# Substitutions in a minibinder against a Streptomyces nucleoside deaminase

The target was a nucleoside deaminase from Streptomyces.

Target sequence: MWLAIEQARRNPEWPFGAVIVDTRTGEVLGSGVNTGDDSPLLHGEVVAMNDYVRRQGNQGWADTTLYTTGEPCSMCMSAMAWANLRRVVWASSIDDIRRTGVIQIDLTARQVAASARSFYKPVLLLGGVLADHTNHLFREAQRLRESLPDASGVQHG

Starting binder sequence: QKAKDILITLKRALEEIDPDADELFEEYEEAKPDDEETATKELEKVLKQIKKDYGDKLSIYYNLDD

Folding the sequences together gives this model.
């Protein structure tokens, strides 16, 4: 989790950081942070998954664990379902993030996984790891955003 | 394999939260289970204790079925 938090520090206004590790060795195989300024698709998890493919190829997802500072939104969780990325660990819940003022789709990672149950059976969904630390990151991020107007109209997650 | 991989992930996560968490995994580490059935039994023991000690802090969903 600490490495995902390190990624999140690269975007203080949108502190969504992620790392993908080899489950057995703990080796970091991909990493990323929200780069929503470049594209609304580039959530921390998607950036990390793209980095993983660039470094490892489109293979081996089932032997990895993704760590993220925030519970994956339905877009990112669906991407993990397509990849068969079966072990997901997060810190702040969607509800925790919403309480800080961030717009969130009101659909949990577990609910998305249940809707994909015909082809996706995650092995582990673990939330709340260092949530007190990441909740602080999201509260500070909201304070930073409130001091700046958002002229783009693009939502971040 | 699934139970062993879950135990590794849980151990890493709890060590970030609580330096005393290693005690929860001592029986598993001593047993060194070679098969999935034995590893599953150790996982269930660890999960029961985690729910007791950390139940309000952590949300856990796991699935060992094919």

All structures and binding outcomes described here were computational predictions, and none was measured.

## K2L and D5S

The variant carrying K2L and D5S ranked higher than the starting design and became the template for further substitutions. In the binder's first helix, Leu2 kept the packing of Lys2 against target Val123 while removing a positive charge near target Arg86, which probably relieved repulsion. Ser5 hydrogen-bonded to target Arg87, replacing the salt bridges from Asp5 to target Arg24 and Arg87. Neither substitution could be credited alone.

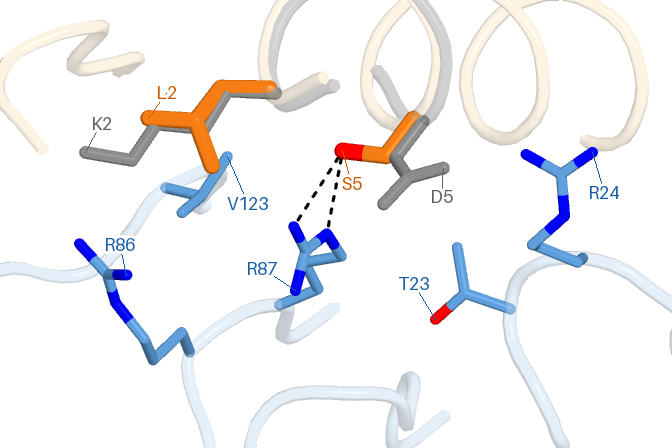
K2L and D5S beside target Arg24, Arg86, Arg87 and Val123, with old side chains gray, new ones orange and target residues blue. Each close-up shows one of several predicted models, with close polar atoms joined by dashes; the text follows the consensus of the predictions, so the two can differ.

## S5D and T9V

Combining S5D with T9V left predicted affinity essentially unchanged, so the template was kept. Binder Asp5 recovered its salt bridges, Val9 added target Thr65 to the Leu124 contact made by threonine, and binder Ile8 reached target Arg24. Either these contacts mattered little or the substitutions offset each other.

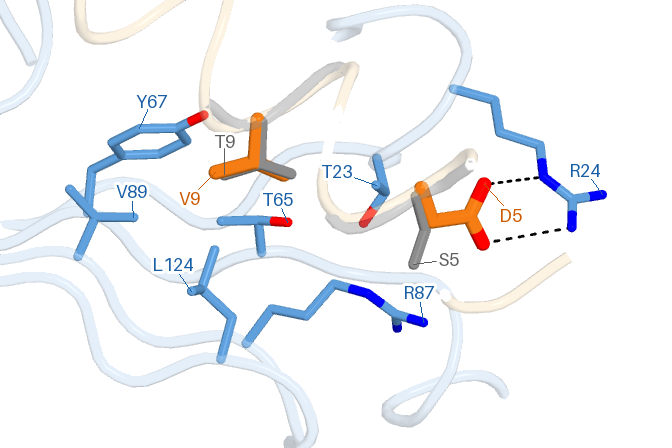
S5D and T9V with target Arg24, Thr65, Arg87 and Leu124.

## S5D, Y28W, T38E and K57R

Together, S5D, Y28W, T38E and K57R were predicted to impair binding. Binder positions 28 and 38, in the second and third helices, had no stable target contact, and loop position 57 only grazed the surface. Binder Asp5 again paired with target Arg24 and Arg87, so the contacts offered no clear explanation.

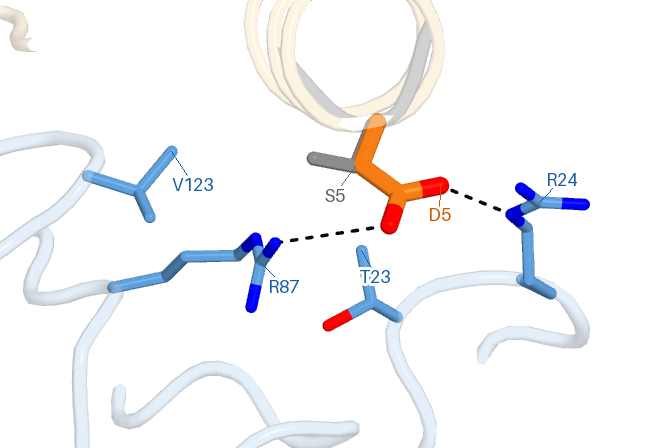
S5D near target Thr23, Arg24 and Arg87.

## I6L, L10V, E16S and Y61M

With I6L, L10V, E16S and Y61M, predicted affinity decreased sharply. Binder Glu16 had rested against target Met1 and Trp2 and hydrogen-bonded to their backbone, whereas serine hardly reached the target. Binder Val10 contacted target Leu124 instead of Leu126, while Leu6 and Met61 of the binder preserved the earlier contacts. The shortened side chains at positions 10 and 16 were therefore the likelier causes.

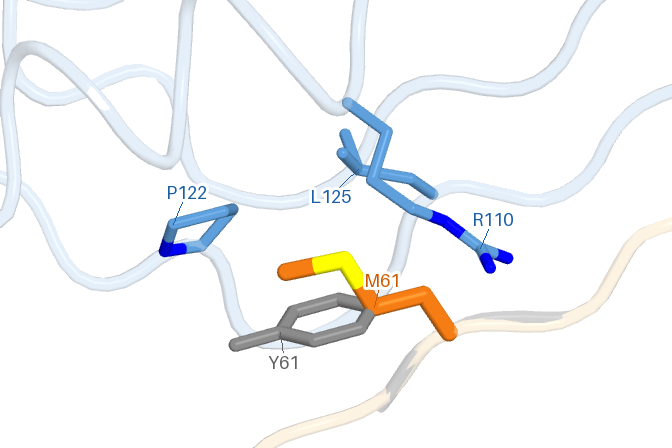
Y61M alongside target Arg110, Pro122 and Leu125.

## S5R and R12M

The S5R and R12M variant ranked far lower than the template. Binder Arg5 formed a salt bridge with target Asp63 but lay close to target Arg24 and Arg87, where repulsion was likely. Binder Met12 could not replace the arginine's hydrogen bond to the backbone of target Thr23. Binder Ile6 also lost contact with target Leu124, and binder Glu16 lost its bond to target Trp2.

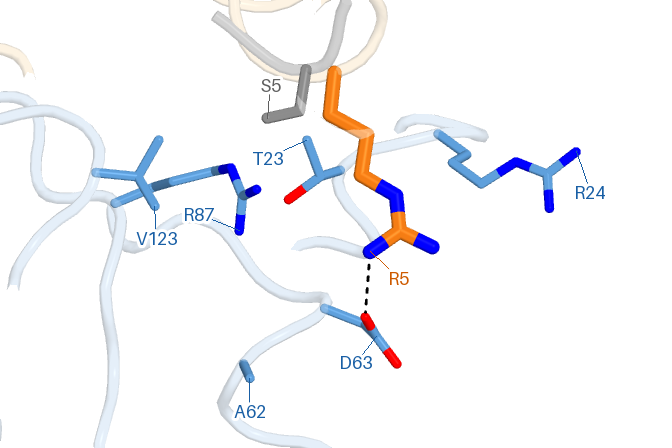
S5R among target Arg24, Asp63 and Arg87.

## S5Q, T9Y and A13F

S5Q, T9Y and A13F were predicted to impair binding severely. The binder could not be placed reliably on the target, so no new contacts could be assigned. Its small Thr9 and Ala13 had faced target Leu124 and Val129, and aromatic rings may have been too bulky there.

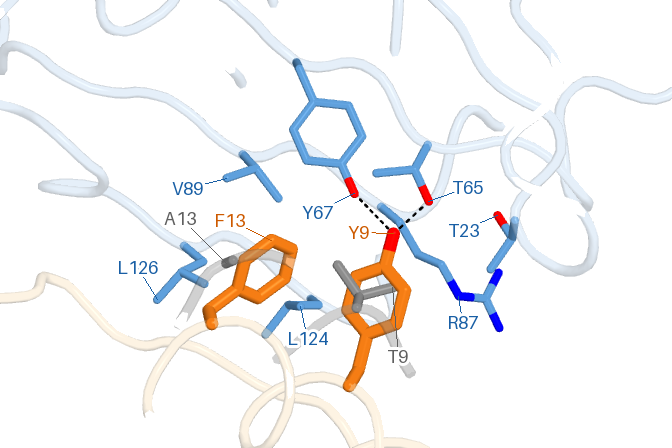
T9Y and A13F with target Thr65, Tyr67, Leu124 and Leu126.

## K4E, T9V and Q49K

After K4E, T9V and Q49K were introduced, predicted affinity increased, and this variant became the template. Binder Lys4 had lacked a stable partner, whereas Glu4 formed a salt bridge with target Arg24. Binder Val9, with a methyl group in place of the threonine hydroxyl, lay against target Thr65 as well as Leu124. Position 49 of the binder remained out of contact. Charge complementarity and better nonpolar packing could both have contributed.

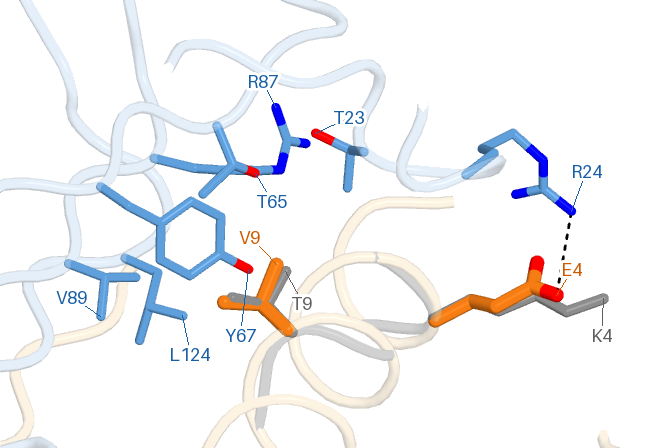
K4E and T9V beside target Arg24, Thr65 and Leu124.

## A13S, I17M, D35T and K57R

The combination of A13S, I17M, D35T and K57R ranked higher, and all four were carried into the new template. In the binder's first helix, Ser13 retained contact with target Val129, while the longer, flexible Met17 reached target Leu130 in addition to Val129. Binder loop positions 35 and 57 made little or no contact before or after. The broader hydrophobic contact was a plausible explanation, although it was not isolated.

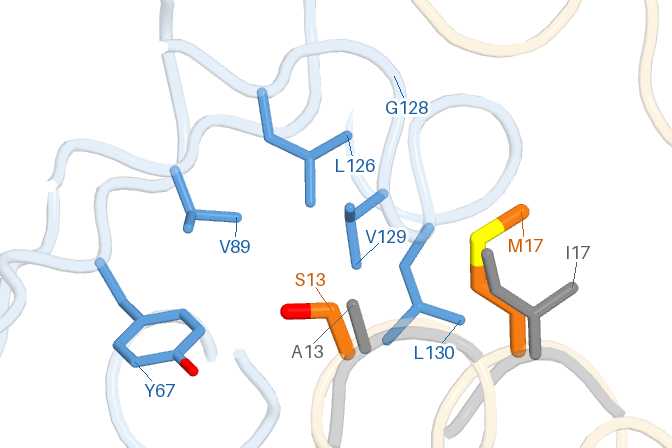
A13S and I17M near target Leu126, Val129 and Leu130.

## L2V, E16S and R57S

L2V, E16S and R57S decreased predicted affinity. Binder Val2 settled against target Val123, and position 57 stayed peripheral. Binder Ser16 bonded to target Trp2 through its own backbone but lacked the glutamate's side-chain bonds and packing at the target's N-terminus, probably the main loss.

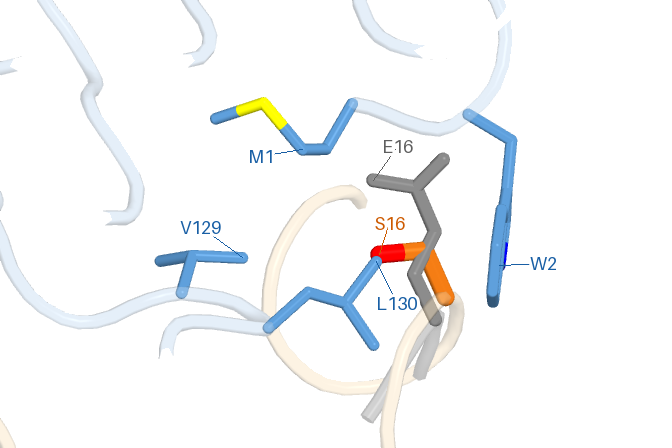
E16S beside target Met1, Trp2 and Leu130.

## E16A, Y62M and N63M

The variant with E16A, Y62M and N63M ranked much lower. Alanine removed the side-chain interactions of binder Glu16, leaving a bond from its backbone to target Trp2. Binder Met62 and Met63 gained packing against target Leu124 and Lys121, respectively, but the backbone of binder Asp65 lost its hydrogen bond to target Arg86. The added packing apparently did not offset these losses.

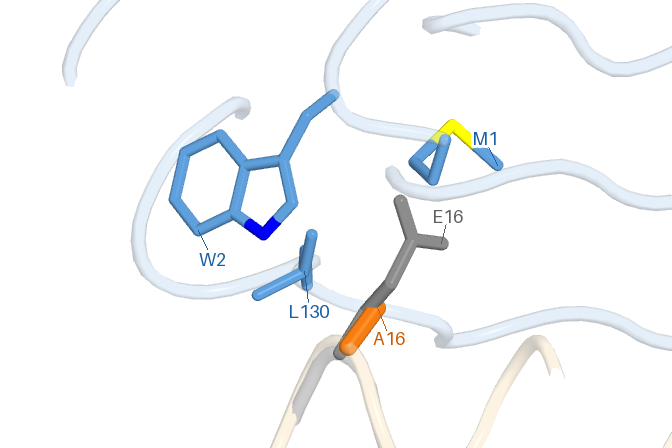
E16A with target Met1, Trp2 and Leu130.

## R12K, E16R and Y62R

As a set, R12K, E16R and Y62R were predicted to impair binding. Binder Lys12 kept the positive charge but lost the bond to target Thr23, suggesting that arginine's reach and geometry mattered. Binder Arg16 lay against target Trp2 without the glutamate's hydrogen bonds. Strand position 62 remained marginal, although binder Asp65 again lost its bond to target Arg86.

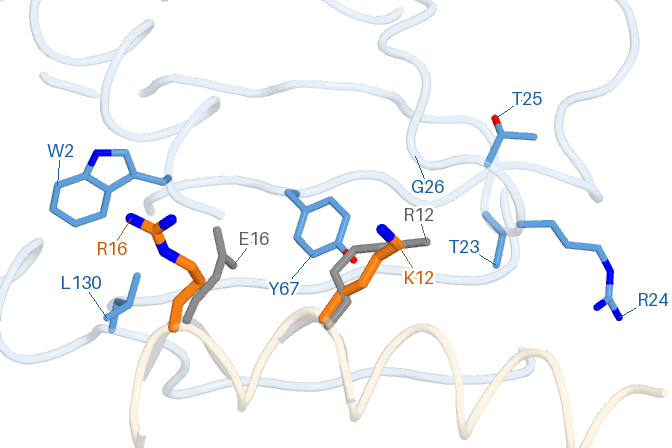
R12K and E16R near target Trp2, Thr23 and Tyr67.

## I6Q, V9I and N63E

With I6Q, V9I and N63E, the design ranked lower. Binder Gln6 gained a hydrogen bond to the backbone of target Val123 but gave up packing against Leu124, perhaps a poor exchange on a nonpolar patch. The larger binder Ile9 additionally touched target Thr23 and Arg87. Binder Glu63 preserved backbone pairing with target Val123, while the bond from binder Asp65 to target Arg86 disappeared.

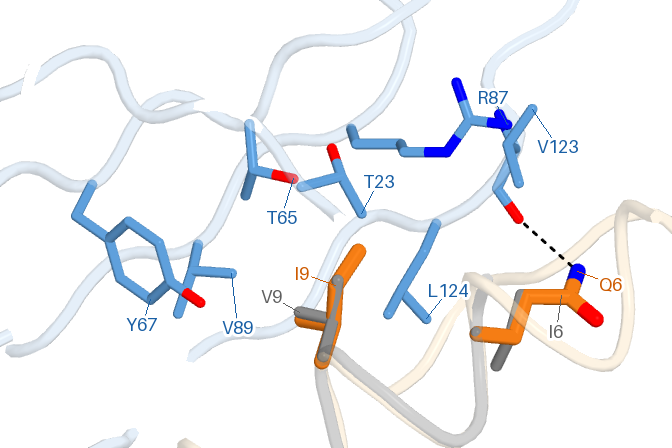
I6Q and V9I with target Thr23, Thr65, Arg87, Val123 and Leu124.

## I6L, L10I and Y62L

I6L, L10I and Y62L produced a large decrease in predicted affinity. Contacts at binder positions 6 and 62 were unchanged, but Ile10 met target Leu124 instead of Leu126, as valine had. A side chain branched at the beta carbon may therefore suit this helical position poorly. Loss of the bond between binder Asp65 and target Arg86 may also have contributed.

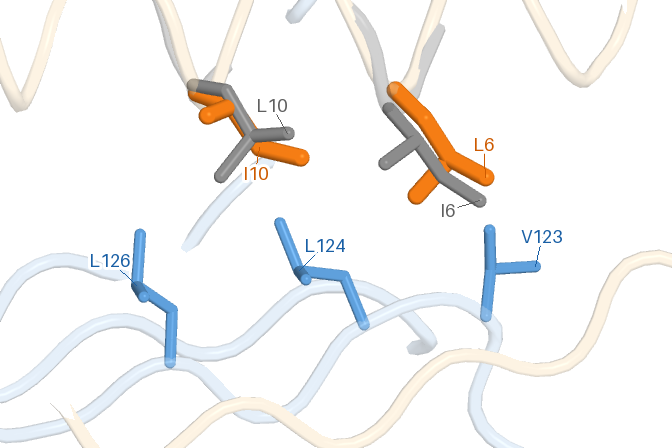
I6L and L10I beside target Val123, Leu124 and Leu126.

## I6Q, E16D, S59D and D66S

The variant combining I6Q, E16D, S59D and D66S ranked far lower. Binder Gln6 again lost target Leu124, and the shorter binder Asp16 kept a bond to the backbone of target Met1 but no longer packed against that residue or bonded to the Trp2 backbone. These losses seemed to outweigh a new salt bridge from binder Asp59 to target Arg110. Binder position 66 still only skimmed the target.

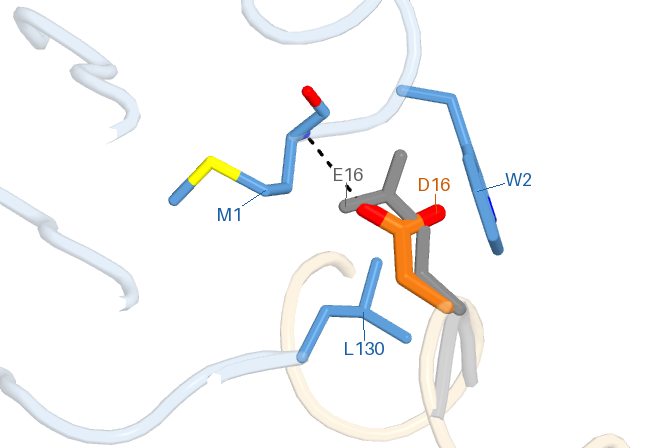
E16D near target Met1, Trp2 and Leu130.

## S5D, E16Q and R57K

When S5D, E16Q and R57K were combined, predicted affinity decreased. Binder Gln16 reproduced the glutamate's contacts, Lys57 remained peripheral, and Asp5 regained salt bridges to target Arg24 and Arg87. The contacts did not account for the decrease, though aspartate at position 5 had again appeared in a variant that brought no gain.

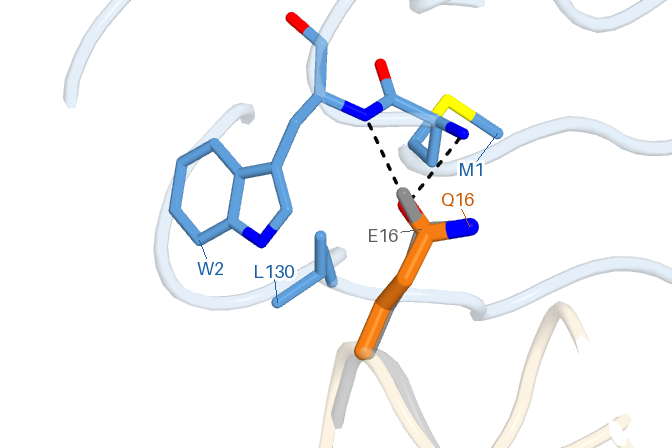
E16Q alongside target Met1, Trp2 and Leu130.

## V9E, M17F, R57K and N63Y

V9E, M17F, R57K and N63Y were predicted to impair binding greatly. Binder Glu9 hydrogen-bonded to target Thr65 and Tyr67 but placed a charge against nonpolar Val89 and Leu124, probably at a cost in desolvation. Binder Phe17 and Lys57 kept the earlier contacts, and Tyr63 added packing against target Lys121 and Pro122. Elsewhere, binder Ile6 lost target Leu124, and binder Asp65 lost its bond to target Arg86.

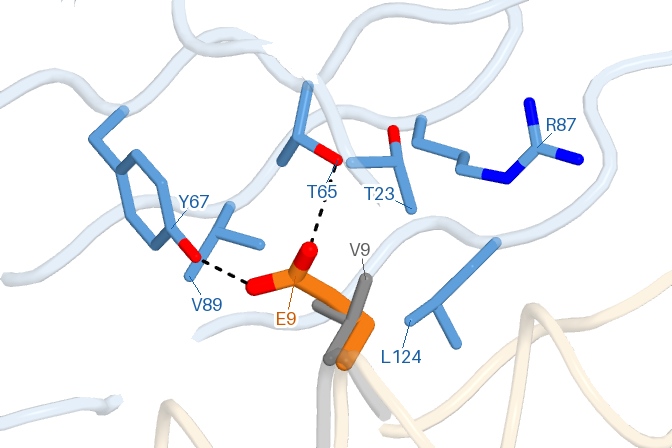
V9E among target Thr65, Tyr67, Val89 and Leu124.

## Q1N, E4H, L10M and D65E

The Q1N, E4H, L10M and D65E variant ranked lower. Binder His4 lost the salt bridge to target Arg24, while binder Glu65 gained one to target Lys121 and Asn1 stayed out of contact. Binder Met10 spanned target Leu124 and Leu126, but binder Ile60 no longer reached Leu126. Either loss could have been responsible.

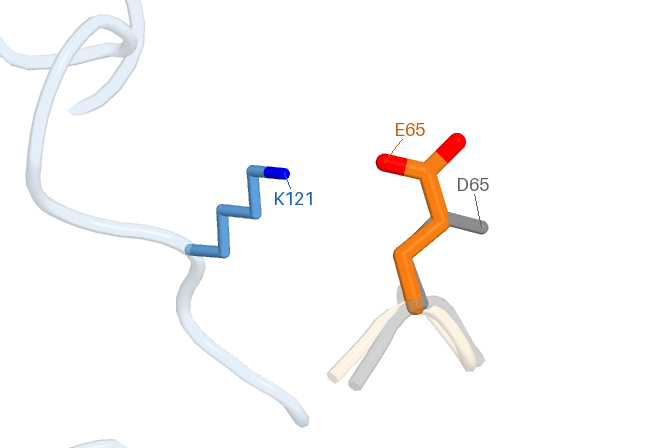
D65E beside target Lys121.

## R12V, E16S, Y61Q and Y62K

Introducing R12V, E16S, Y61Q and Y62K decreased predicted affinity. Binder Val12 and Ser16 lacked the side-chain bonds to the target backbone at Thr23, Met1 and Trp2, and binder Lys62 made scant contact. A new hydrogen bond from binder Gln61 to target Arg110 and added packing by binder Ile8 apparently failed to compensate.

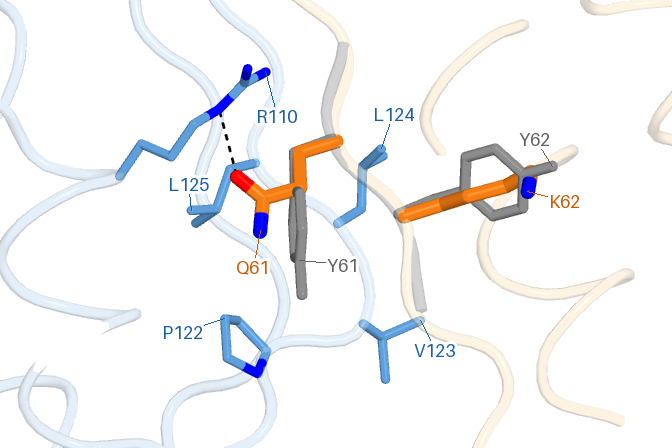
Y61Q and Y62K with target Arg110, Val123 and Leu125.

## The design carrying K2L, K4E, D5S, T9V, A13S, I17M, D35T, Q49K and K57R

The best design overall was the template established by A13S, I17M, D35T and K57R. It ranked far higher than the starting design, and its interface was predicted with confidence.

Final binder sequence: QLAESILIVLKRSLEEMDPDADELFEEYEEAKPDTEETATKELEKVLKKIKKDYGDRLSIYYNLDD

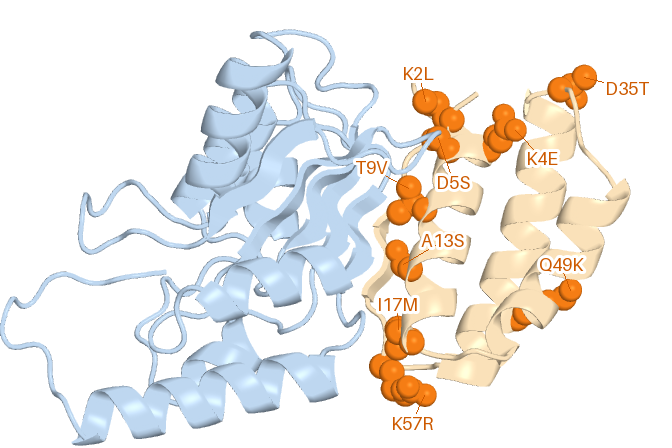
The final complex, with the target pale blue, the binder pale orange and side chains that differ from the start as orange spheres.

Because substitutions always came in groups, preferences at single positions remained inferences. The predictions favored a binder whose first helix covered the target's hydrophobic stretch from Val123 to Leu130, using nonpolar Ile6, Val9, Leu10 and Met17 and a small residue at position 13. Alongside it, binder residues 59, 61 and 63 paired with the backbone of target Gly127, Leu125 and Val123, bonds that survived side-chain changes. Binder Leu58 and Ile60 added packing, and the Asp65 backbone bonded to target Arg86.

Around this core, the favored binder had an uncharged Leu2, an acidic Glu4 facing target Arg24 and a small polar Ser5 facing target Arg87. Its long polar Arg12 and Glu16 reached the target backbone at Thr23 and the N-terminus. Every variant that replaced binder Ile6, Leu10, Arg12 or Glu16 ranked lower. The predictions also disfavored variants with a positive charge at binder position 5, a charge at 9, aromatic rings at 9 and 13, or beta branching at 10, and new contacts elsewhere did not rescue them.